A nanobody against a MEDS domain-containing protein from Bacillaceae

The nanobody covered a patch near the C-terminus of this MEDS domain-containing protein, where a helix bearing charged and hydrophobic side chains leads into a short strand. Nothing was tested at the bench: all structures and changes in binding are a model's predictions.

Target sequence: MQDLTKGHVLYLFKNQDQYISDVIEFVLSGLERNEYSIIIENDRMTPLIKESLTLKLNKSCLKKVEFINNYDFYYAKGDFRVNSIFDYLPNLIEGYSEQDLTVRSWAHVEWRDELEVSKKLSASEKEADLIVAKTKLLSVCAYDSDRVSQELKESLLFCHNFFVNE

Starting nanobody: QVQLQESGGGLVQPGGSLRLSCAASGSISSIDAMGWYRQAPGKQREPVAISFSSGSTKYAEPVKGRFTISRDNAQNKVYLQMNSLKPEDTAVYYCWLNQYGSLRGSWGQGTQVTVSS

A model of the two together, with the target as the first chain:
Amino acid sequence: MQDLTKGHVLYLFKNQDQYISDVIEFVLSGLERNEYSIIIENDRMTPLIKESLTLKLNKSCLKKVEFINNYDFYYAKGDFRVNSIFDYLPNLIEGYSEQDLTVRSWAHVEWRDELEVSKKLSASEKEADLIVAKTKLLSVCAYDSDRVSQELKESLLFCHNFFVNE
Amino acid sequence: QVQLQESGGGLVQPGGSLRLSCAASGSISSIDAMGWYRQAPGKQREPVAISFSSGSTKYAEPVKGRFTISRDNAQNKVYLQMNSLKPEDTAVYYCWLNQYGSLRGSWGQGTQVTVSS
């Protein structure tokens, strides 16, 4: 993770402490490159990550890290919408680019309803891959391995440049 | 550590064929997937064909019907038969292997494939 500078990364995790450590490393390596980090995460994990970052970073560095709630992000239009992921991300990246800022993103992908997700999610990750390729940004899509079937894992692998498995 | 060595790349005319080979050596325990990625100049590395331990295979849309992945599990080798090659297939082809429980997959050094008249 620390050596990657661009690309679409599939990250499967199981261990919470290791997950938090890897998010911290992602942010720290971004700061070394003078990049803004956008963390899309749930309300339970966000305080834990913020606590760790606050212990390691001064106020000036902390201003280069922004948290967005992942359910607000993915459910912006009422139900889990694969299009919401890809409607919002380009505008967010463009906004930072217009301010002459370079960004990276870490998104913890979660859903409430299993019925609609596996097919739509793979197609939407392919669209995200095209956007990441055009912007040349580092984008991590993190999944809890316990929620990812083997079939979904195989599909997700095919729409990412890199793979990290915990 | 796992080492991957590709071979079989080269220059070929459009419509021609090549067979890529990749040998895995080192500390190999439980293979989740083996396959091939490619990277054309100025583009991101992309998957081409992946063989999963489940028995499943997946191919990128532009190569379906033209490329065939196969494995020799006894020798830890993976092959890519590339038929009906097009100029758009020009890229560095990377062998890739992922072991179950590994932090990251392993990559080969890459082998150049050039399709030109």
């Amino acid at each position: 993770m620390q050596d990657l500078t661009k690309g679409h990364v599939l990250y499967l995790f199981k261990n919470q402490d290791q997950y938090i450590s890897d998010v911290i490393e992602f942010v720290l390596s971004g700061l070394e490159r003078n990049e803004y980090s956008i963390i899309i995460e749930n309300d339970r994990m966000t305080p834990l990550i913020k606590e760790s970052l606050t212990l390691k970073l001064n106020k000036s560095c902390l201003k280069k890290v922004e948290f967005i709630n992942n359910y607000d992000f993915y459910y912006a239009k009422g139900d889990f919408r694969v299009n919401s992921i890809f409607d919002y991300l380009p505008n967010l990246i463009e906004g930072y680019s217009e301010q002459d800022l370079t960004v990276r993103s870490w998104a913890h992908v979660e859903w409430r309803d299993e019925l609609e997700v596996s097919k739509k999610l793979s197609a939407s990750e392919k669209e995200a891959d095209l956007i990441v390729a055009k912007t040349k940004l580092l984008s991590v899509c993190a999944y809890d391995s316990d929620r990812v079937s083997q079939e979904l894992k195989e599909s997700l692998l095919f729409c990412h440049n890199f793979f990290v498995n915990e | 550590q796992v080492q991957l060595q590709e071979s079989g790349g080269g220059l070929v005319q459009p419509g021609g064929s090549l067979r890529l080979s990749c040998a895995a050596s080192g500390s190999i325990s439980s293979i989740d997937a083996m396959g091939w990625y490619r990277q054309a100049p100025g583009k991101q590395r992309e998957p081409v064909a992946i063989s999963f331990s489940s028995g499943s295979t997946k191919y990128a849309e532009p190569v379906k019907g033209r490329f065939t992945i196969s494995r020799d599990n006894a020798q830890n080798k993976v092959y890519l038969q590339m038929n009906s090659l097009k100029p758009e297939d020009t890229a560095v082809y990377y062998c890739w292997l992922n072991q179950y429980g590994s932090l990251r997959g392993s990559w080969g050094q890459g082998t150049q494939v050039t399709v030109s008249s």

Both chains are numbered sequentially, without an antibody numbering scheme. On the target helix, K153 formed a salt bridge with the binder's D32, and E154 took hydrogen bonds from S54 and S56 in CDR2. The binder's P47, I50, F52 and K58 lay over target residues E154, L157 and F158. In CDR3, N98 rested on F163 of the target strand, and L103 paired backbone to backbone with the target's N165. All mutations below are in the binder, and each round began from the working design, the best found up to then.

Round 1. K58Y/Y100R/L103V made predicted binding weaker. The variant could not be placed reliably, so its contacts are unknown. K58 had lain against target E154 and F158, and tyrosine removed a positive charge beside that glutamate. Arginine at 100 may have added one near the target's K153. The starting sequence remained the working design.

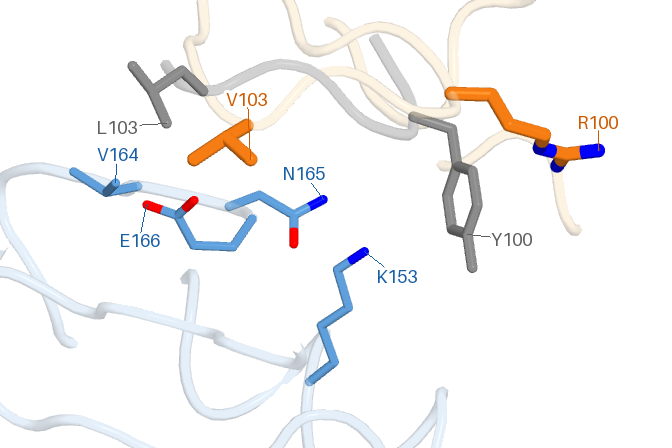
L103V and Y100R laid onto the earlier pose near target K153 and N165, with old side chains gray, new ones orange and target residues blue. Throughout, dashed lines are the polar contacts of just the one model drawn; the text counts only contacts that most of the models share.

Round 2. With N98Y/G101Q in CDR3, computed binding went up sharply. The pose shifted, and Y98 packed on target L12 and L157, whereas N98 had touched F163. Q101 only grazed target K14. The binder's Y37 gained a hydrogen bond to the L157 backbone and a contact with F163, while W96 settled on L157. More aromatic cover for hydrophobic surface plausibly helped, though neither mutation was tried alone. Both entered the working design.

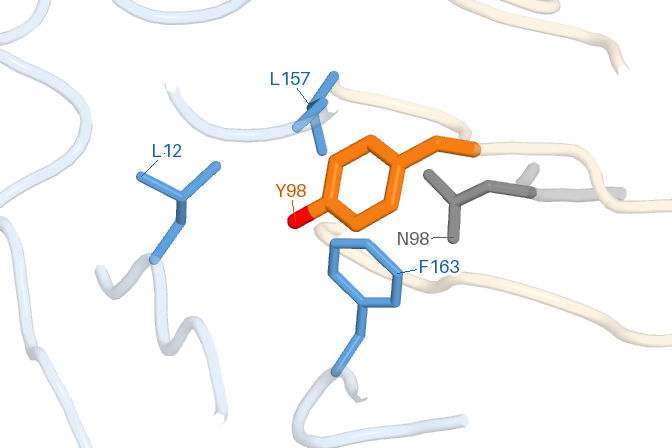
N98Y with target L12, L157 and F163.

Round 3. Y100F/G105E was predicted to bind much worse. F100 spread from target K153 onto Q150 and L157, and E105 lay on F163. Meanwhile the binder's W107 lost F163, and K58 lost E154. A carboxylate probably made a poor substitute for tryptophan against the phenyl ring. The pair was dropped.

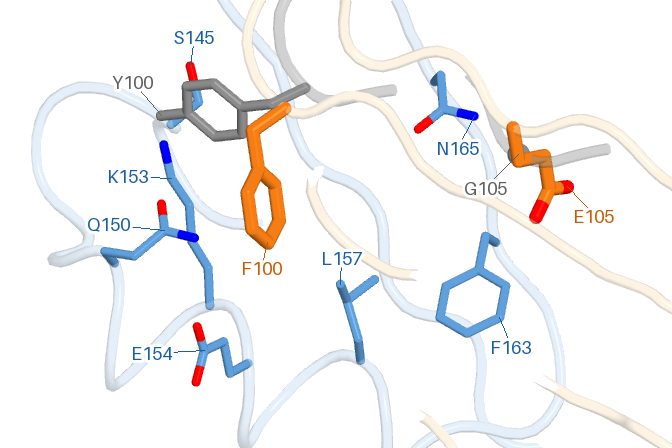
Y100F and G105E near target Q150, K153, L157 and F163.

Round 4. A33S/S53E/S56L left predicted binding far weaker. S33, like the alanine, hardly reached target L157, and E53 gained a hydrogen bond to Q150. Leucine at 56, however, could not keep the serine's bond to E154. Binder K58 also left E154 for S155, and Q44 lost its bond to N161. Stripping partners from E154 while adding an acid nearby may have been costly. None was kept.

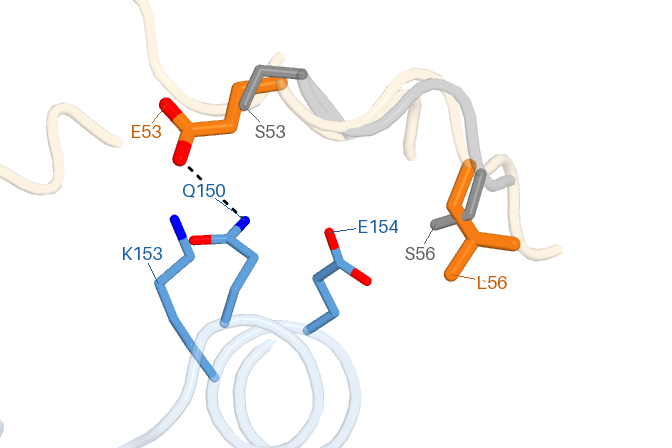
S53E and S56L beside target Q150, K153 and E154.

Round 5. Computed binding went down with Y59W/L103I/G105D. Position 59 stayed at the fringe of target F158. L103 had been packing on target L12, F13 and K14, but in a shifted pose I103 made a backbone bond with N165 instead. D105 lay on F163, again putting an acid on that ring as binder W107 left it, and Y100 lost K153. The working design stood.

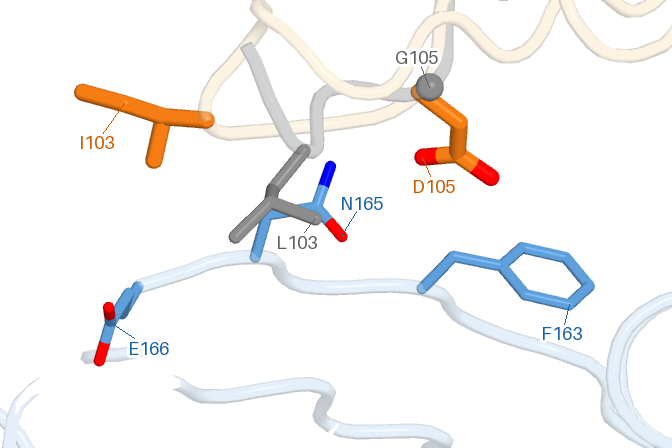
L103I and G105D near target F163, N165 and E166, with the old binder laid onto the new pose.

Round 6. Y59F/Y98L was predicted to bind far worse and was discarded. Position 59 still scarcely met target F158. L98 kept the tyrosine's contact with L157 but not with L12, suggesting that leucine was too short to span them. Binder L103 regained its backbone bond to N165, while Q44, Y100 and W107 each lost a contact.

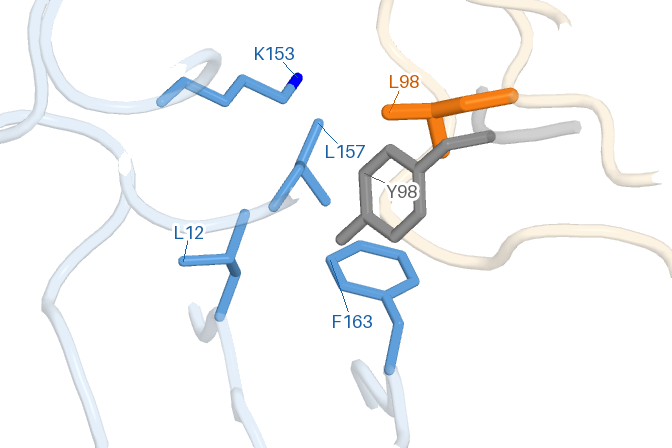
Y98L among target L12, K153, L157 and F163.

Round 7. Y100F/Q101G/L103V sent computed binding down steeply. These CDR3 positions had contacted target K153, the edge of K14 and the L12–K14 stretch, respectively. Valine may have been too short for that stretch, but with no dependable pose the cause stayed open. Nothing was carried forward.

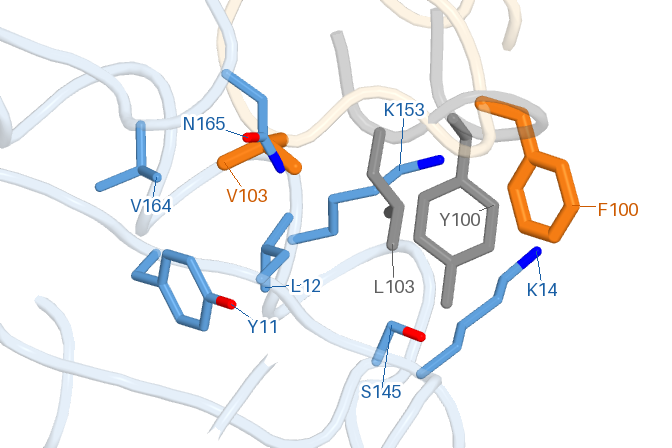
L103V and Y100F laid onto the earlier pose near target L12, K14 and K153.

Round 8. After I50L/S54R in CDR2, predicted binding was about the same. L50 kept the isoleucine's contact with target F158 and added L157. R54 gave up the serine's hydrogen bond to E154 and lay against Q150. The changes may have offset each other, or each may have mattered little. Neither was adopted.

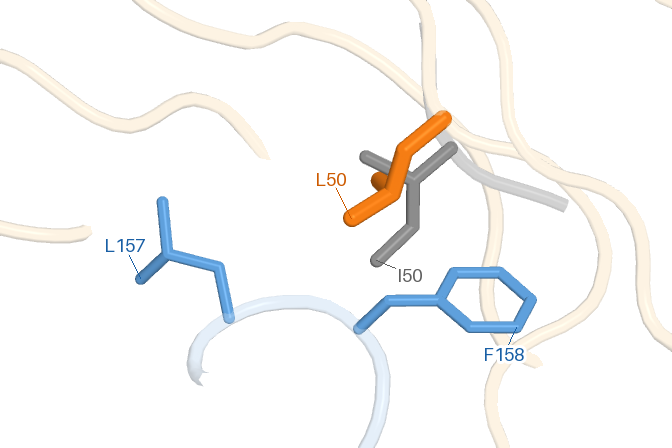
I50L against target L157 and F158.

Round 9. Predicted binding was much weaker with Y98F/L103I. Both residues had packed on target L12, with Y98 also on L157 and L103 on F13 and K14. The substitutions only removed a hydroxyl and moved a branch point, yet no trustworthy pose emerged, leaving no contacts to explain the drop. Both were set aside.

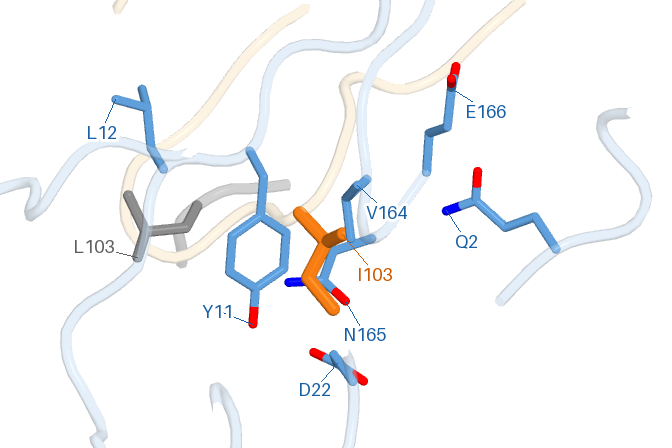
L103I laid onto the earlier pose near target Y11, L12 and N165.

Round 10. D32Y/S53L was predicted to bind worse. D32 had no stable contact in the working design, whereas Y32 packed on target L12, K153 and L157. L53 lost the serine's faint touch on Q150. As the pose moved, binder Y98 gained hydrogen bonds to the L10 and L12 backbone, but Y37 lost L157 and F163, and Q44 lost N161. The new contacts apparently did not repay those losses, and the pair was dropped.

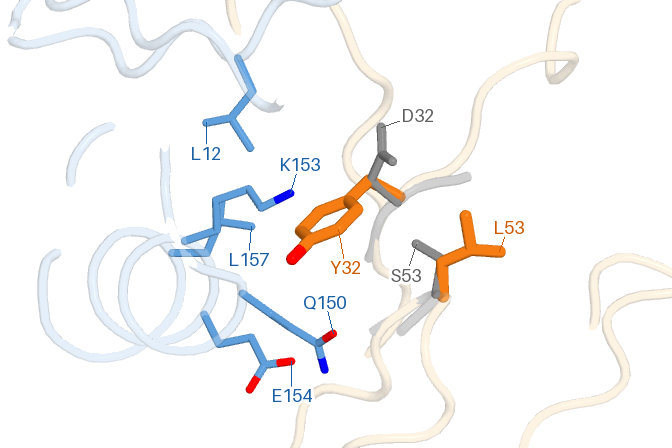
D32Y and S53L near target L12, Q150, K153 and L157, with the old binder laid onto the new pose.

Round 11. With S54I/Y100R/L103V, computed binding went down by a wide margin, and the pose was too uncertain to read. Isoleucine could not supply the serine's hydrogen bond to target E154. Arginine replaced a ring that had rested on K153, possibly bringing like charges together, and valine shortened the side chain facing L12–K14. The working design was unchanged.

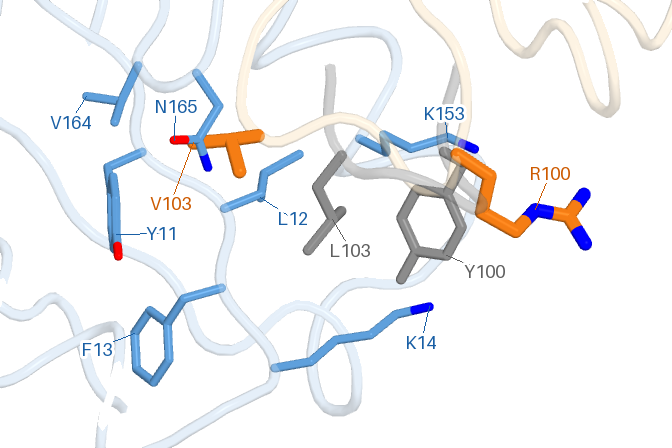
L103V and Y100R laid onto the earlier pose near target L12, F13, K14 and K153.

Round 12. L103V/G105P gave far weaker predicted binding. V103 left target L12–K14 and only brushed V164, while P105 sat on F163. The pose shifted, taking binder Y37 off F163 and Y98 off both leucines. A shorter side chain and a stiffer backbone may together have rearranged CDR3. Neither was retained.

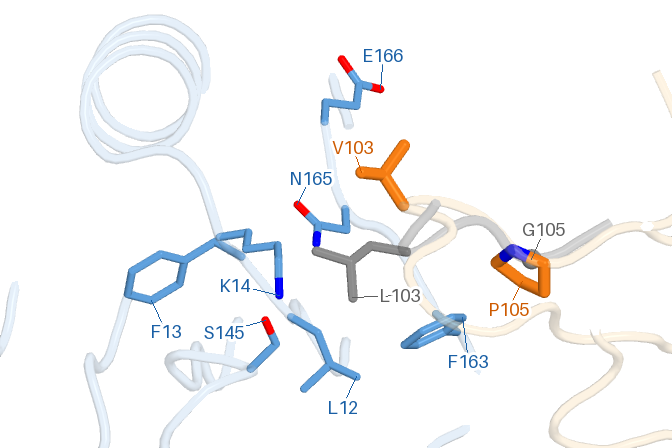
L103V and G105P near target L12, K14, F163 and N165.

Round 13. F52Y/Y59N left computed binding essentially level. Y52 preserved the ring's packing on target E154 and L157 and added a hydrogen bond to the E154 backbone. N59 remained marginal to F158. Binder L103 gained a backbone bond to N165 while K58 lost E154, so the extra bonds brought no net benefit. The working design stayed.

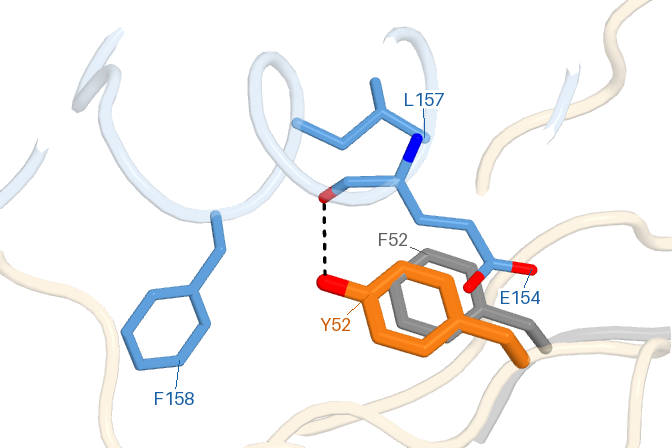
F52Y over target E154, L157 and F158.

Round 14. D32Q/R104P made predicted binding weaker. Q32 formed a hydrogen bond with target K153, which D32 had not been holding. P104 packed on F163, whereas the arginine had only skimmed N165. Binder L103 gained contacts along F163–N165, but Y98 lost L12, Y100 lost K153 and Q44 lost N161, perhaps because proline reshaped the loop. The pair was not kept.

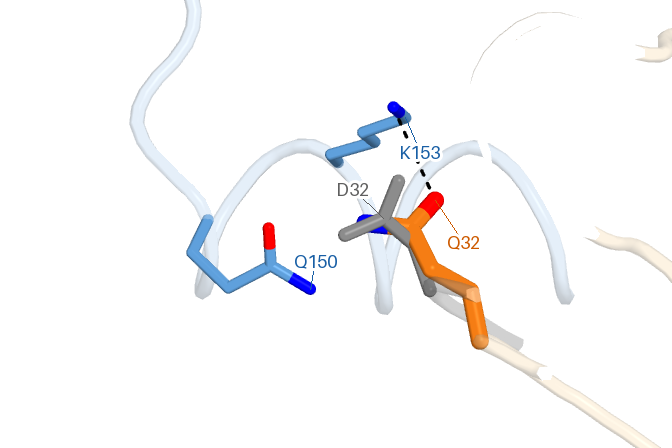
D32Q beside target Q150 and K153.

Round 15. Y98N/L103R/R104Y was predicted to bind better. In a shifted pose, R103 traded the leucine's packing on target L12–K14 for salt bridges with D22 and E166 and a backbone bond with N165. Y104 packed on V164 and hydrogen-bonded to the M1 backbone, where arginine had made little contact. The restored N98 returned from L12 and L157 to F163. Binder Y100 gained a backbone bond to N165, Q44 moved from N161 to K6, and Y37 lost L157 and F163. Matching two target acids with an arginine probably contributed, though no mutation was isolated. All three joined the working design.

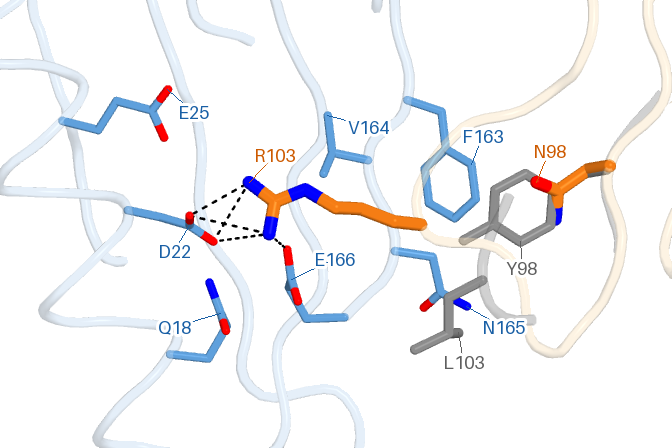
L103R and Y98N near target D22, F163, N165 and E166, with the old binder laid onto the new pose.

Round 16. Under I50Y/F52S, computed binding went down heavily, and no reliable pose was found. I50 had covered target F158, and F52 had covered E154 and L157. Serine removed a ring that tyrosine had preserved in round 13, and the bulkier Y50 may have crowded F158. Both were rejected.

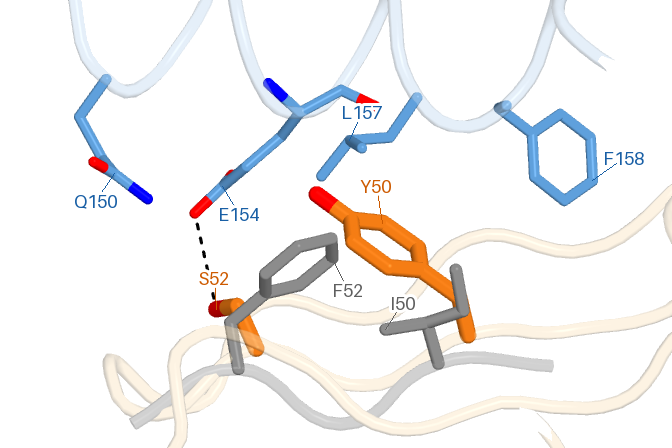
I50Y and F52S near target E154, L157 and F158.

Round 17. S54I/K58Y/R103V was predicted to bind much worse and was not kept. Its placement was uncertain, but valine could not form the arginine's salt bridges with target D22 and E166. The other two mutations replaced both a hydrogen-bond donor and a positive charge beside E154.

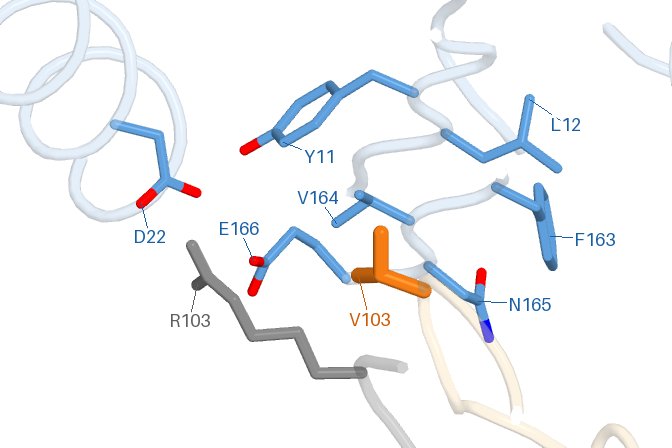
R103V laid onto the earlier pose near target D22, N165 and E166.

The best design was that of round 15, which differed from the start by G101Q/L103R/R104Y. Its predicted binding was far stronger than the starting nanobody's, and its interface was modelled with confidence.

Final nanobody: QVQLQESGGGLVQPGGSLRLSCAASGSISSIDAMGWYRQAPGKQREPVAISFSSGSTKYAEPVKGRFTISRDNAQNKVYLQMNSLKPEDTAVYYCWLNQYQSRYGSWGQGTQVTVSS

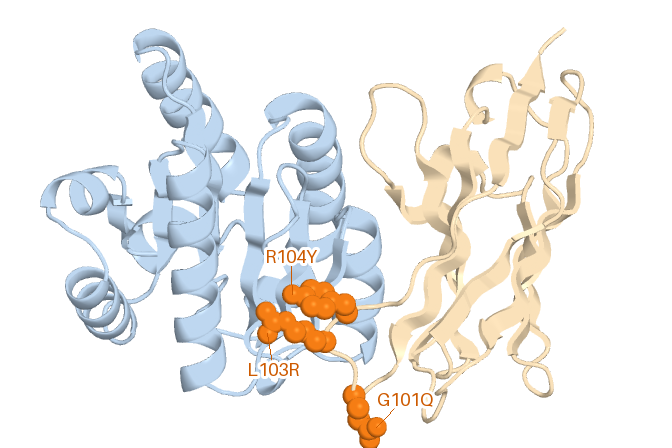
The final complex, with the target pale blue, the binder pale orange and side chains that differ from the start as orange spheres.

The predictions favored a binder that held both the helix and the C-terminal strand. On the helix, target L157 and F158 were best served by hydrophobic cover from binder P47, I50, A60, W96 and an aromatic ring at 52. Leucine at 50 and tyrosine at 52 appeared tolerable. Target E154 suited polar or positive partners at 54, 56 and 58, and K153 paired with the acid at 32. Along the strand, the favored design put W96 and N98 on target F163, Y104 on V164, and the backbone of 100 and 103 against N165, with R103 reaching D22 and E166. Tyrosine at 98 belonged to an alternative pose that used target L12.

The predictions disfavored variants with valine or isoleucine at 103, arginine or phenylalanine at 100, an acid or proline at 105, or hydrophobic replacements for the partners of E154. Each came with other mutations, so these are patterns across variants, with no single substitution shown to be the cause.